# Editing a minibinder against a DinB-like protein

The target is a DinB-like domain-containing protein from Paenibacillaceae, possibly a single domain of it. Its binding site is a mostly helical surface of aromatic, aliphatic and polar side chains, bordered by loops.

Target sequence: MTTTEQLVSAWDSCFDKESGWYPPLERGLQGVAAAQACWRTEGKAVNTIQELVHHITFYKASLLSALTGSEEAPSTDTSFQEKAGITTEGEWQETVATLKNIHTRIREKLVAMNDQELQHEVEGITIYQWVSDLVLHDIYHTGQIIFIRKLQGSWAA

The binder has 63 residues and meets this site with two helices.

Starting binder sequence: DDDDDDDTVKGKMKRDMRQMLRELLDLIDIAEDQGNDELREELEVYYRFMRRLYRRKFGRDDQ

Modelled complex:
């Protein structure tokens, strides 16, 4: 298995492929309705599931932009500056679809790369390092999402 | 290396994990206020694991 194939395997397992080690992000989002996505506890400034998905999407869009030189996904990152308001089910499904689209487009770029291309540096790190960091990013924010779902009563083990 | 040099990918990841650690502490407080001891314990284990990971990746600034 080449370095590229190993990295693509990790990129799949953090998002939509069961590995047996941890739930992928898509499993963490499975069955989340708009009301659950925008649910927030009172008294604490804890991000919602929706805000975490926007946040994850923003970081993936940054990588995709570097890989393609093309336009970013919508750049309104409200997860760090302003609490997201109530979303409709349609808007929520579009948010999840945008995340999946960007993840898939990065995958398409990765499968076309050889090992030397993965060692190319962008913004002070290699593409391999950047992708590996985003695999970790998906994993730990998936953990946050699952804990929020446990708090709100929407997680079925 | 405790530098919040914000424009690098590494600097962005450091801030992101530090913010996540702060949010985990808030989730622990919420579980405690609800009397949900099982979830509180799960969150505390997760928090300590993620804090250890943060320290290994970025060094010790502990908050």
């Amino acid at each position: 298995m080449t370095t590229t194939e190993q990295l693509v395997s990790a990129w799949d397992s953090c998002f939509d492929k069961e590995s047996g080690w941890y739930p992928p992000l898509e499993r963490g989002l499975q069955g989340v309705a708009a009301a659950q996505a925008c649910w927030r506890t009172e008294g604490k400034a804890v991000n919602t599931i929706q805000e975490l998905v926007h946040h994850i999407t923003f970081y993936k869009a940054s990588l995709l932009s570097a890989l393609t030189g093309s336009e970013e996904a919508p750049s309104t990152d409200t997860s760090f500056q302003e609490k997201a308001g109530i979303t409709t089910e349609g808007e929520w499904q579009e948010t999840v679809a945008t995340l999946k689209n960007i993840h898939t487009r990065i995958r398409e770029k990765l499968v076309a790369m050889n090992d030397q291309e993965l060692q190319h540096e962008v913004e002070g790190i290699t593409i391999y390092q950047w992708v590996s960091d985003l695999v970790l990013h998906d994993i730990y924010h998936t953990g946050q999402i699952i804990f929020i779902r446990k708090l709100q009563g929407s997680w079925a083990a | 290396d405790d530098d919040d040099d914000d424009d690098t990918v590494k600097g962005k990841m450091k801030r992101d994990m530090r913010q996540m650690l702060r949010e985990l502490l808030d989730l622990i407080d919420i579980a405690e206020d609800q009397g949900n001891d099982e979830l509180r314990e799960e969150l505390e284990v997760y928090y300590r694991f993620m804090r250890r990971l943060y320290r290994r990746k970025f060094g010790r600034d502990d908050q």

All structures here are computed, and the effect of each edit is inferred from the modelled interface rather than measured. Each candidate is made from, and compared with, the best design so far, called the reference.

## 1. Glu42Leu

Glu42Leu, in binder helix 2, is predicted to be severely damaging. The glutamate rests against target Phe147 and forms a salt bridge with target Lys150. Leucine is hydrophobic and cannot pair with that charge, which may be the problem, but the candidate yields no reliable bound structure to inspect.

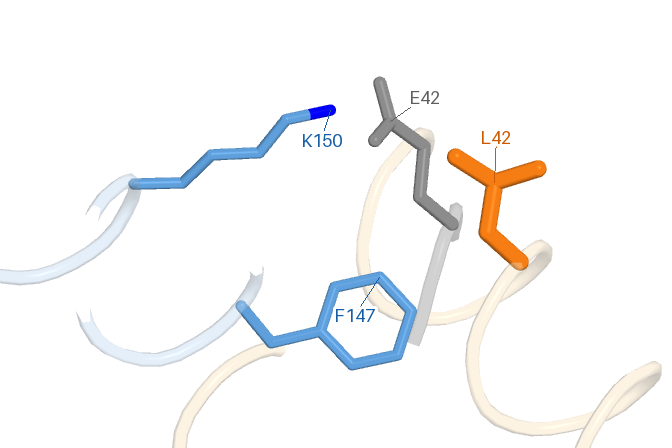
Binder edit Glu42Leu, with the old side chain in gray, the new one in orange, and target Phe147 and Lys150 in blue. The close-ups each come from a single predicted structure, whose polar contacts are dashed; the discussion ignores those that don't recur across predictions.

## 2. Tyr46Leu

Predicted affinity decreases sharply with Tyr46Leu, one turn further along helix 2. The tyrosine hydrogen-bonds to the backbone of target Tyr140 and lies against target Phe147. Leucine has neither the hydroxyl nor the ring. Either loss could matter, and the binder can no longer be placed with confidence.

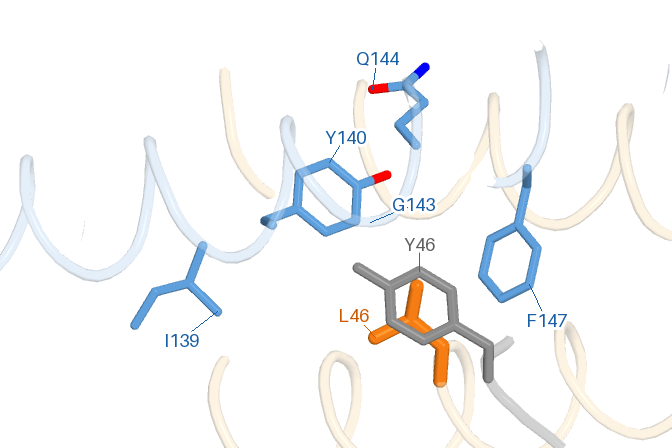
Tyr46Leu beside target Tyr140, Gly143 and Phe147.

## 3. Met20Ala

Met20Ala, in binder helix 1, is predicted to be tolerated. Methionine touches target Tyr140 and His141, while alanine reaches only Tyr140. Binder Asp26 also loses its salt bridge to target Lys44. The long side chain appears dispensable, but trimming it brings no gain, so Met20 stays.

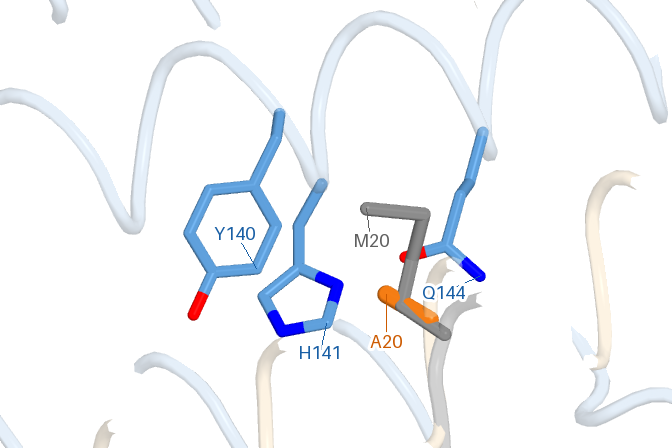
Met20Ala near target Tyr140, His141 and Gln144.

## 4. Tyr46Val

Tyr46Val is expected to hurt badly, and its bound arrangement is uncertain. Valine cannot supply the tyrosine's hydrogen bond to target Tyr140 and offers much less surface to target Phe147. Together with the leucine result, this suggests that a smaller aliphatic side chain is not enough here.

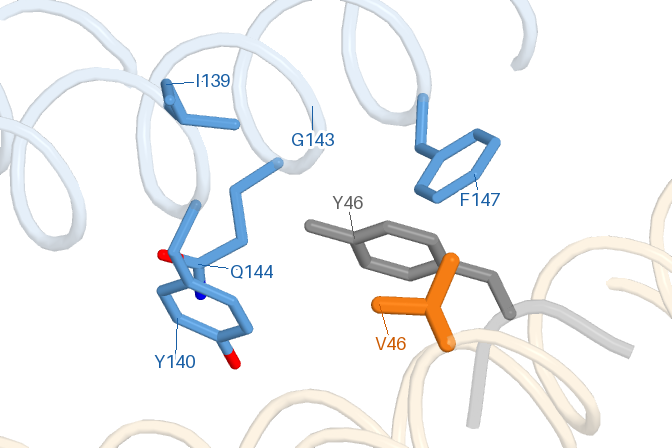
Tyr46Val with target Tyr140, Gly143 and Phe147.

## 5. Leu43Trp

With Leu43Trp in helix 2, predicted affinity is lower. Tryptophan keeps the leucine's contact with target Phe147 and adds target Leu151. However, binder Leu27 loses its own contact with Leu151, and the salt bridge from binder Asp26 disappears. The bulky ring may be displacing a neighbour from a surface that is already occupied.

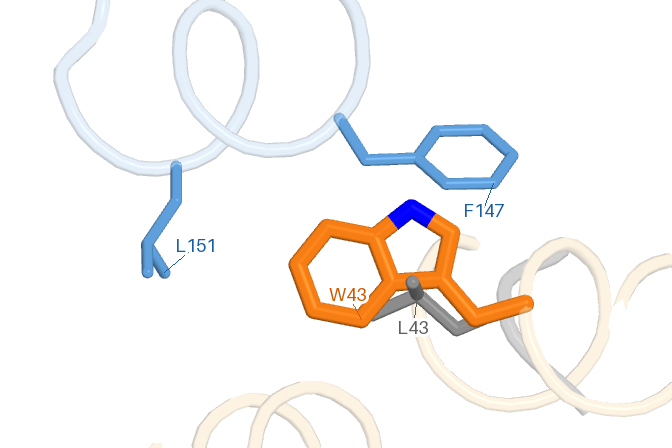
Leu43Trp next to target Phe147 and Leu151.

## 6. Asp29Asn

Asp29Asn, in helix 1, leaves predicted affinity about the same. The aspartate pairs with target Lys44, whereas the neutral amide finds no consistent partner. Binder Asp26 loses its bridge to that lysine too. These charge pairs seem to contribute little, perhaps because water competes for a loop lysine. The reference keeps Asp29.

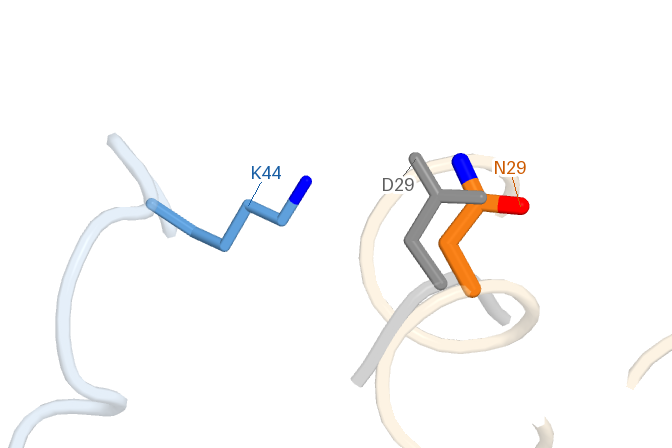
Asp29Asn and target Lys44.

## 7. Leu39Phe

Leu39Phe, in helix 2, is predicted to be damaging. Leucine nestles among target Phe147, Lys150 and Leu151, but phenylalanine retains only the first two. Binder Leu27 also parts from Leu151, and binder Asp26 loses its salt bridge. A flat, rigid ring probably fits this corner less well than a branched chain.

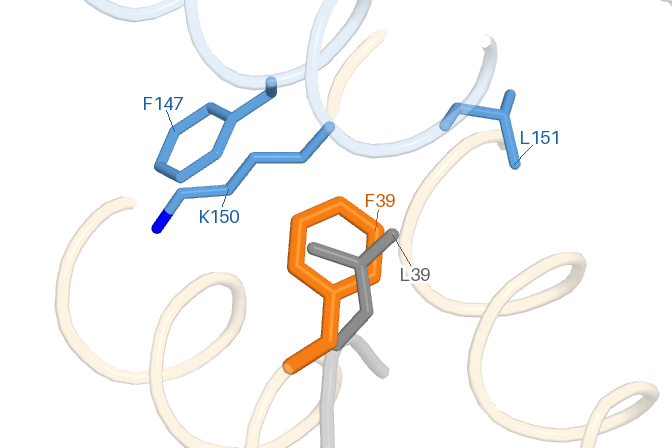
Leu39Phe among target Phe147, Lys150 and Leu151.

## 8. Gln34Asp

Gln34Asp is expected to make little difference. Both side chains only graze target Leu151 from helix 1, consistent with a peripheral position. Binder Asp26 trades its salt bridge for contact with target Val46. The starting design remains the reference.

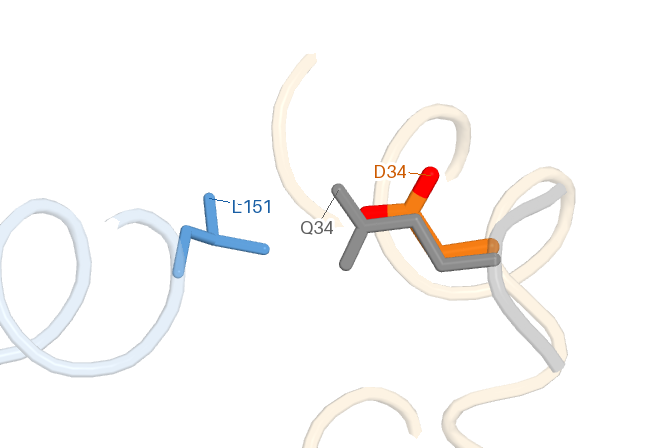
Gln34Asp near target Leu151.

## 9. Val9Ile

Predicted affinity increases with Val9Ile, early in helix 1. Valine sits against target Ile125 and Trp130, and isoleucine keeps both while extending to target Glu123. Binder Asp26 also gains contact with target Val46. The extra carbon plausibly fills spare room while preserving the branched shape. This candidate becomes the reference.

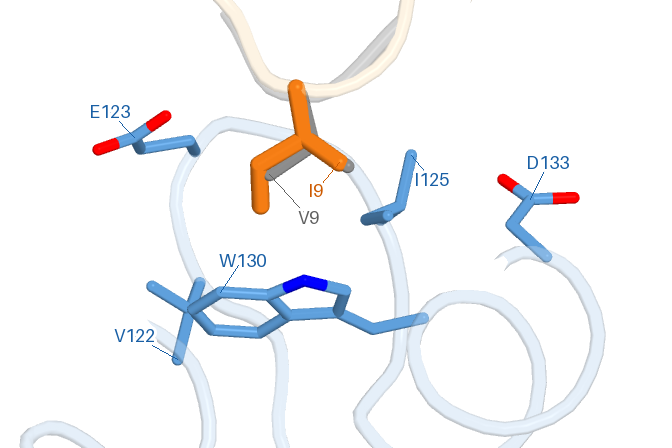
Val9Ile beside target Glu123, Ile125 and Trp130.

## 10. Lys12Ala

The helix 1 edit Lys12Ala is predicted to be tolerated. Alanine still touches target Tyr59, as lysine does, although binder Asp26 loses contact with target Val46. The lysine's length and charge look unnecessary, but without an improvement the edit is not kept.

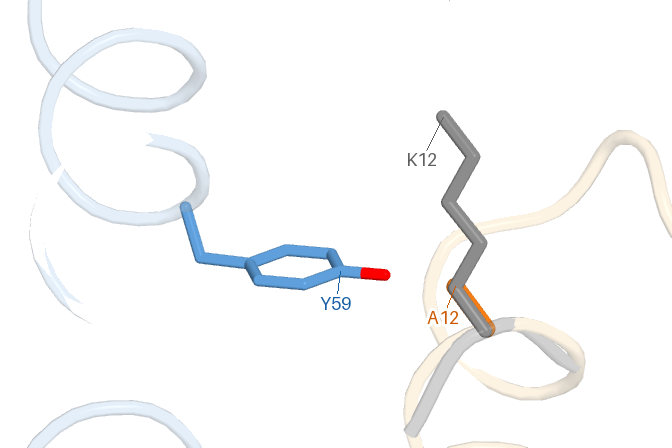
Lys12Ala next to target Tyr59.

## 11. Met17Phe

Met17Phe, in helix 1, is predicted to be advantageous. Methionine contacts target Tyr140, while phenylalanine spans both Tyr140 and target Leu136. A broad, less flexible side chain likely covers this hydrophobic patch more fully. Phe17 joins Ile9 in the reference.

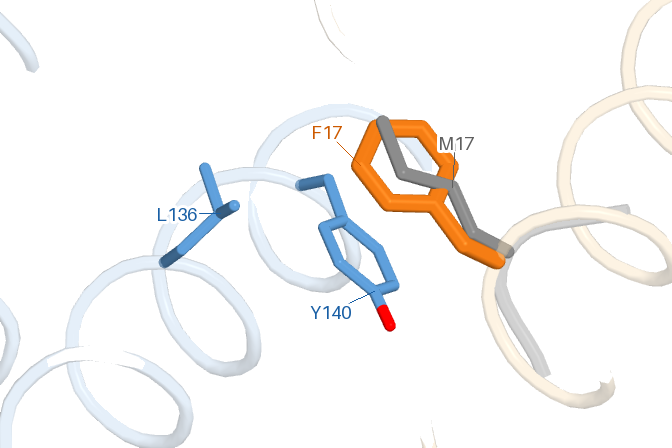
Met17Phe with target Leu136 and Tyr140.

## 12. Leu24Phe

Predicted affinity is much lower with Leu24Phe in helix 1. Leucine only brushes target Gln144, whereas phenylalanine presses against Gln144 and target Phe147. Meanwhile, binder Met20 loses target His141. That contact also disappears in the tolerated Met20Ala, so it is an unlikely explanation alone. Crowding by the ring is possible, but the contacts do not settle the cause.

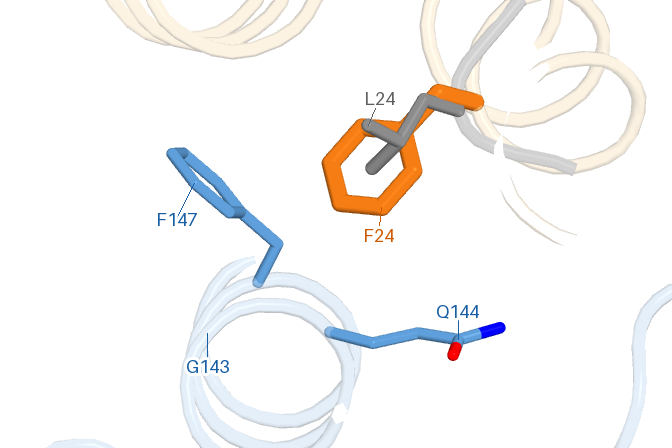
Leu24Phe near target Gly143, Gln144 and Phe147.

## 13. Ile30Leu

Ile30Leu, late in helix 1, is expected to hurt. Both isomers contact target Thr41, Lys44 and Leu151. Elsewhere, binder Lys12 and Gln34 gain hydrogen bonds, while packing is lost between binder Met20 and target Gln144, and between binder Asp26 and target Lys44. These mixed changes offer no clear explanation, and Ile30 stays.

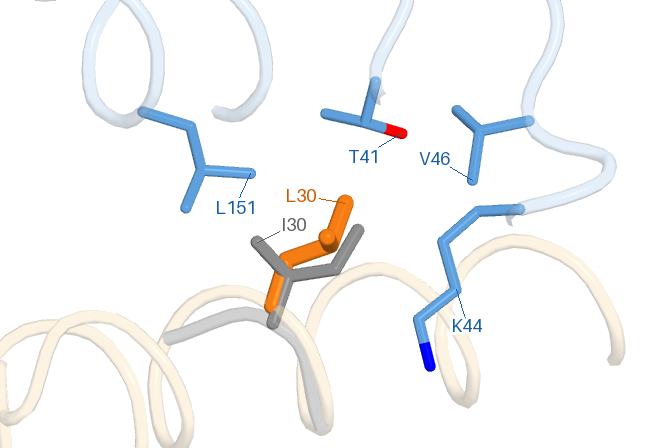
Ile30Leu among target Thr41, Lys44, Val46 and Leu151.

## 14. Glu23Leu

With Glu23Leu, midway along helix 1, predicted affinity decreases steeply. Glutamate hydrogen-bonds to target Asn47 and Gln144, while leucine merely skims them and the adjoining loop. Binder Asp16, Asp26 and Leu27 also lose packing, although binder Ile30 gains target Val46. This polar spot appears to need a hydrogen-bonding partner, which leucine cannot be.

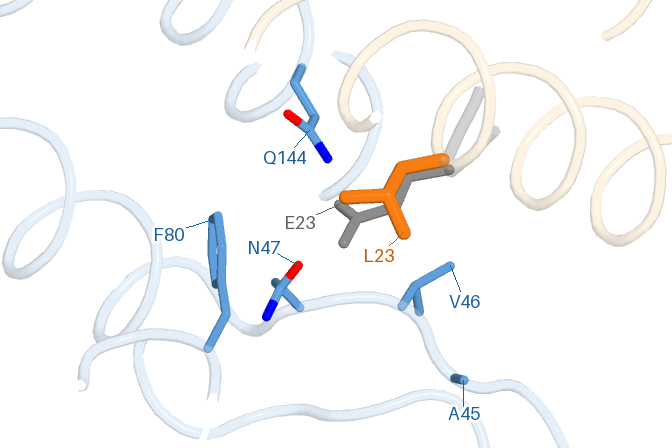
Glu23Leu beside target Val46, Asn47 and Gln144.

## 15. Glu42Ala

Glu42Ala is predicted to be highly damaging. Alanine still meets target Phe147, but the salt bridge to target Lys150 is gone, and binder Met20 and Asp26 lose some packing. Since leucine and alanine both fare poorly despite their different sizes, the missing carboxylate is the likeliest shared cause.

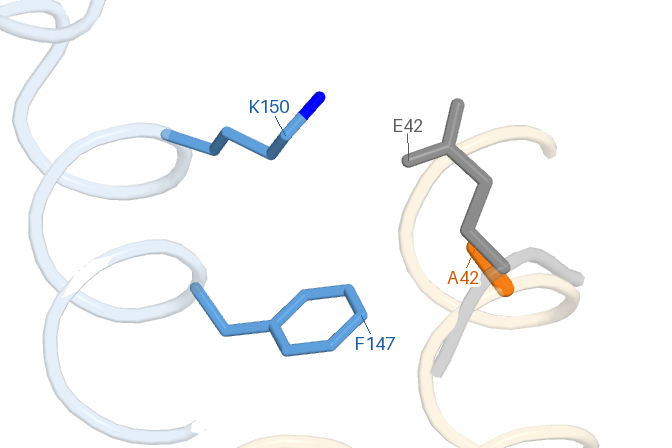
Glu42Ala with target Phe147 and Lys150.

## 16. Met13Phe

Met13Phe, in helix 1, is expected to help. In the reference, methionine lies against target Tyr59, Asp133 and His137. Phenylalanine keeps these and adds target Trp130 and Leu134, while the backbone of binder Lys12 gains a hydrogen bond to Tyr59. The ring seems to fill this aromatic-rich pocket better, and the edit is carried forward.

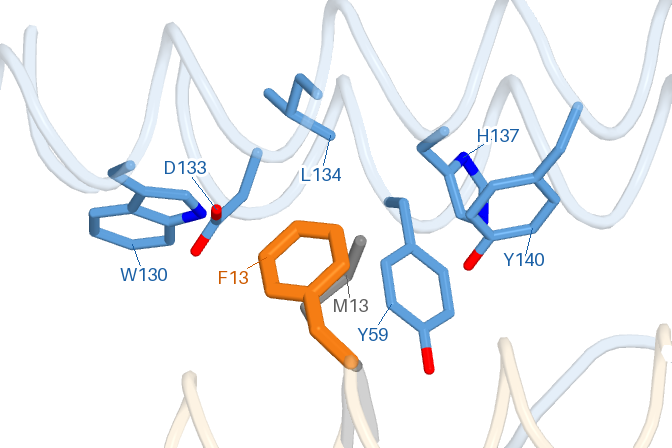
Met13Phe among target Tyr59, Trp130, Asp133, Leu134 and His137.

## 17. Phe13Leu

Predicted affinity is lower after Phe13Leu. Leucine retains target Tyr59, Asp133 and His137 but misses target Trp130 and Leu134, just as methionine does. Added packing between binder Lys12 and Tyr59 does not compensate. All three side chains are hydrophobic, so the ring's size and shape probably make the difference. Phe13 stays.

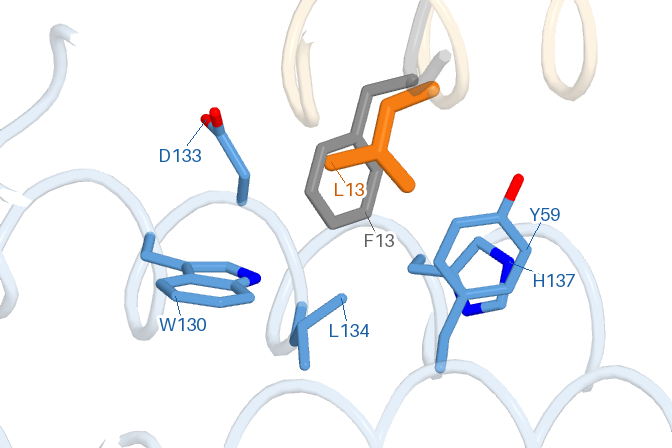
Phe13Leu with target Tyr59, Trp130, Asp133, Leu134 and His137.

## The final design and what the target favors

The best design combines Val9Ile, Met13Phe and Met17Phe. Its predicted affinity is much higher than the starting design's, and its interface is modelled with confidence.

Final binder sequence: DDDDDDDTIKGKFKRDFRQMLRELLDLIDIAEDQGNDELREELEVYYRFMRRLYRRKFGRDDQ

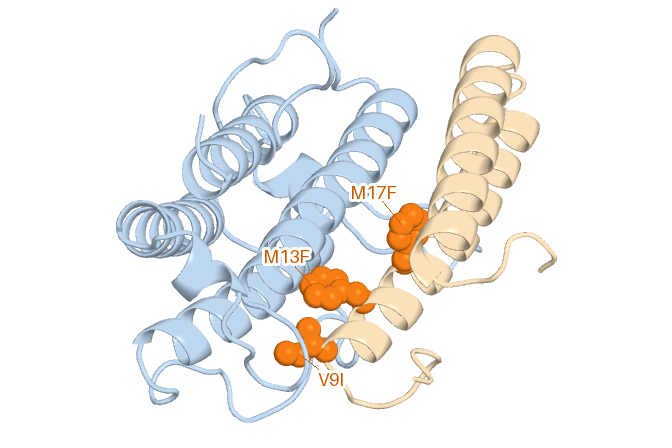
The final complex, with the target in pale blue, the binder in pale orange, and the Val9Ile, Met13Phe and Met17Phe side chains as orange spheres.

The predictions favor a well-filled hydrophobic stripe along binder helix 1. Isoleucine at position 9 meets target Ile125 and Trp130, phenylalanine at 13 reaches target Trp130 and Leu134, and phenylalanine at 17 covers target Leu136 and Tyr140.

They also favor specific polar partners: binder Glu23 for target Asn47 and Gln144, binder Glu42 for target Lys150, and binder Tyr46 for the backbone of target Tyr140. Nonpolar replacements at these positions are predicted to be very costly. Binder Asp16 hydrogen-bonds to target His55, His137, Tyr140 and His141 and looks central, although no candidate tests it. By contrast, binder positions 12, 20, 29 and 34 each tolerate the one edit tried.

Around target Gln144, Phe147 and Leu151, the predictions prefer the binder's existing leucines at 24, 39 and 43 and its isoleucine at 30. The aromatic replacements tried at those leucines are best avoided, since predicted affinity decreases even when the new ring touches more of the target.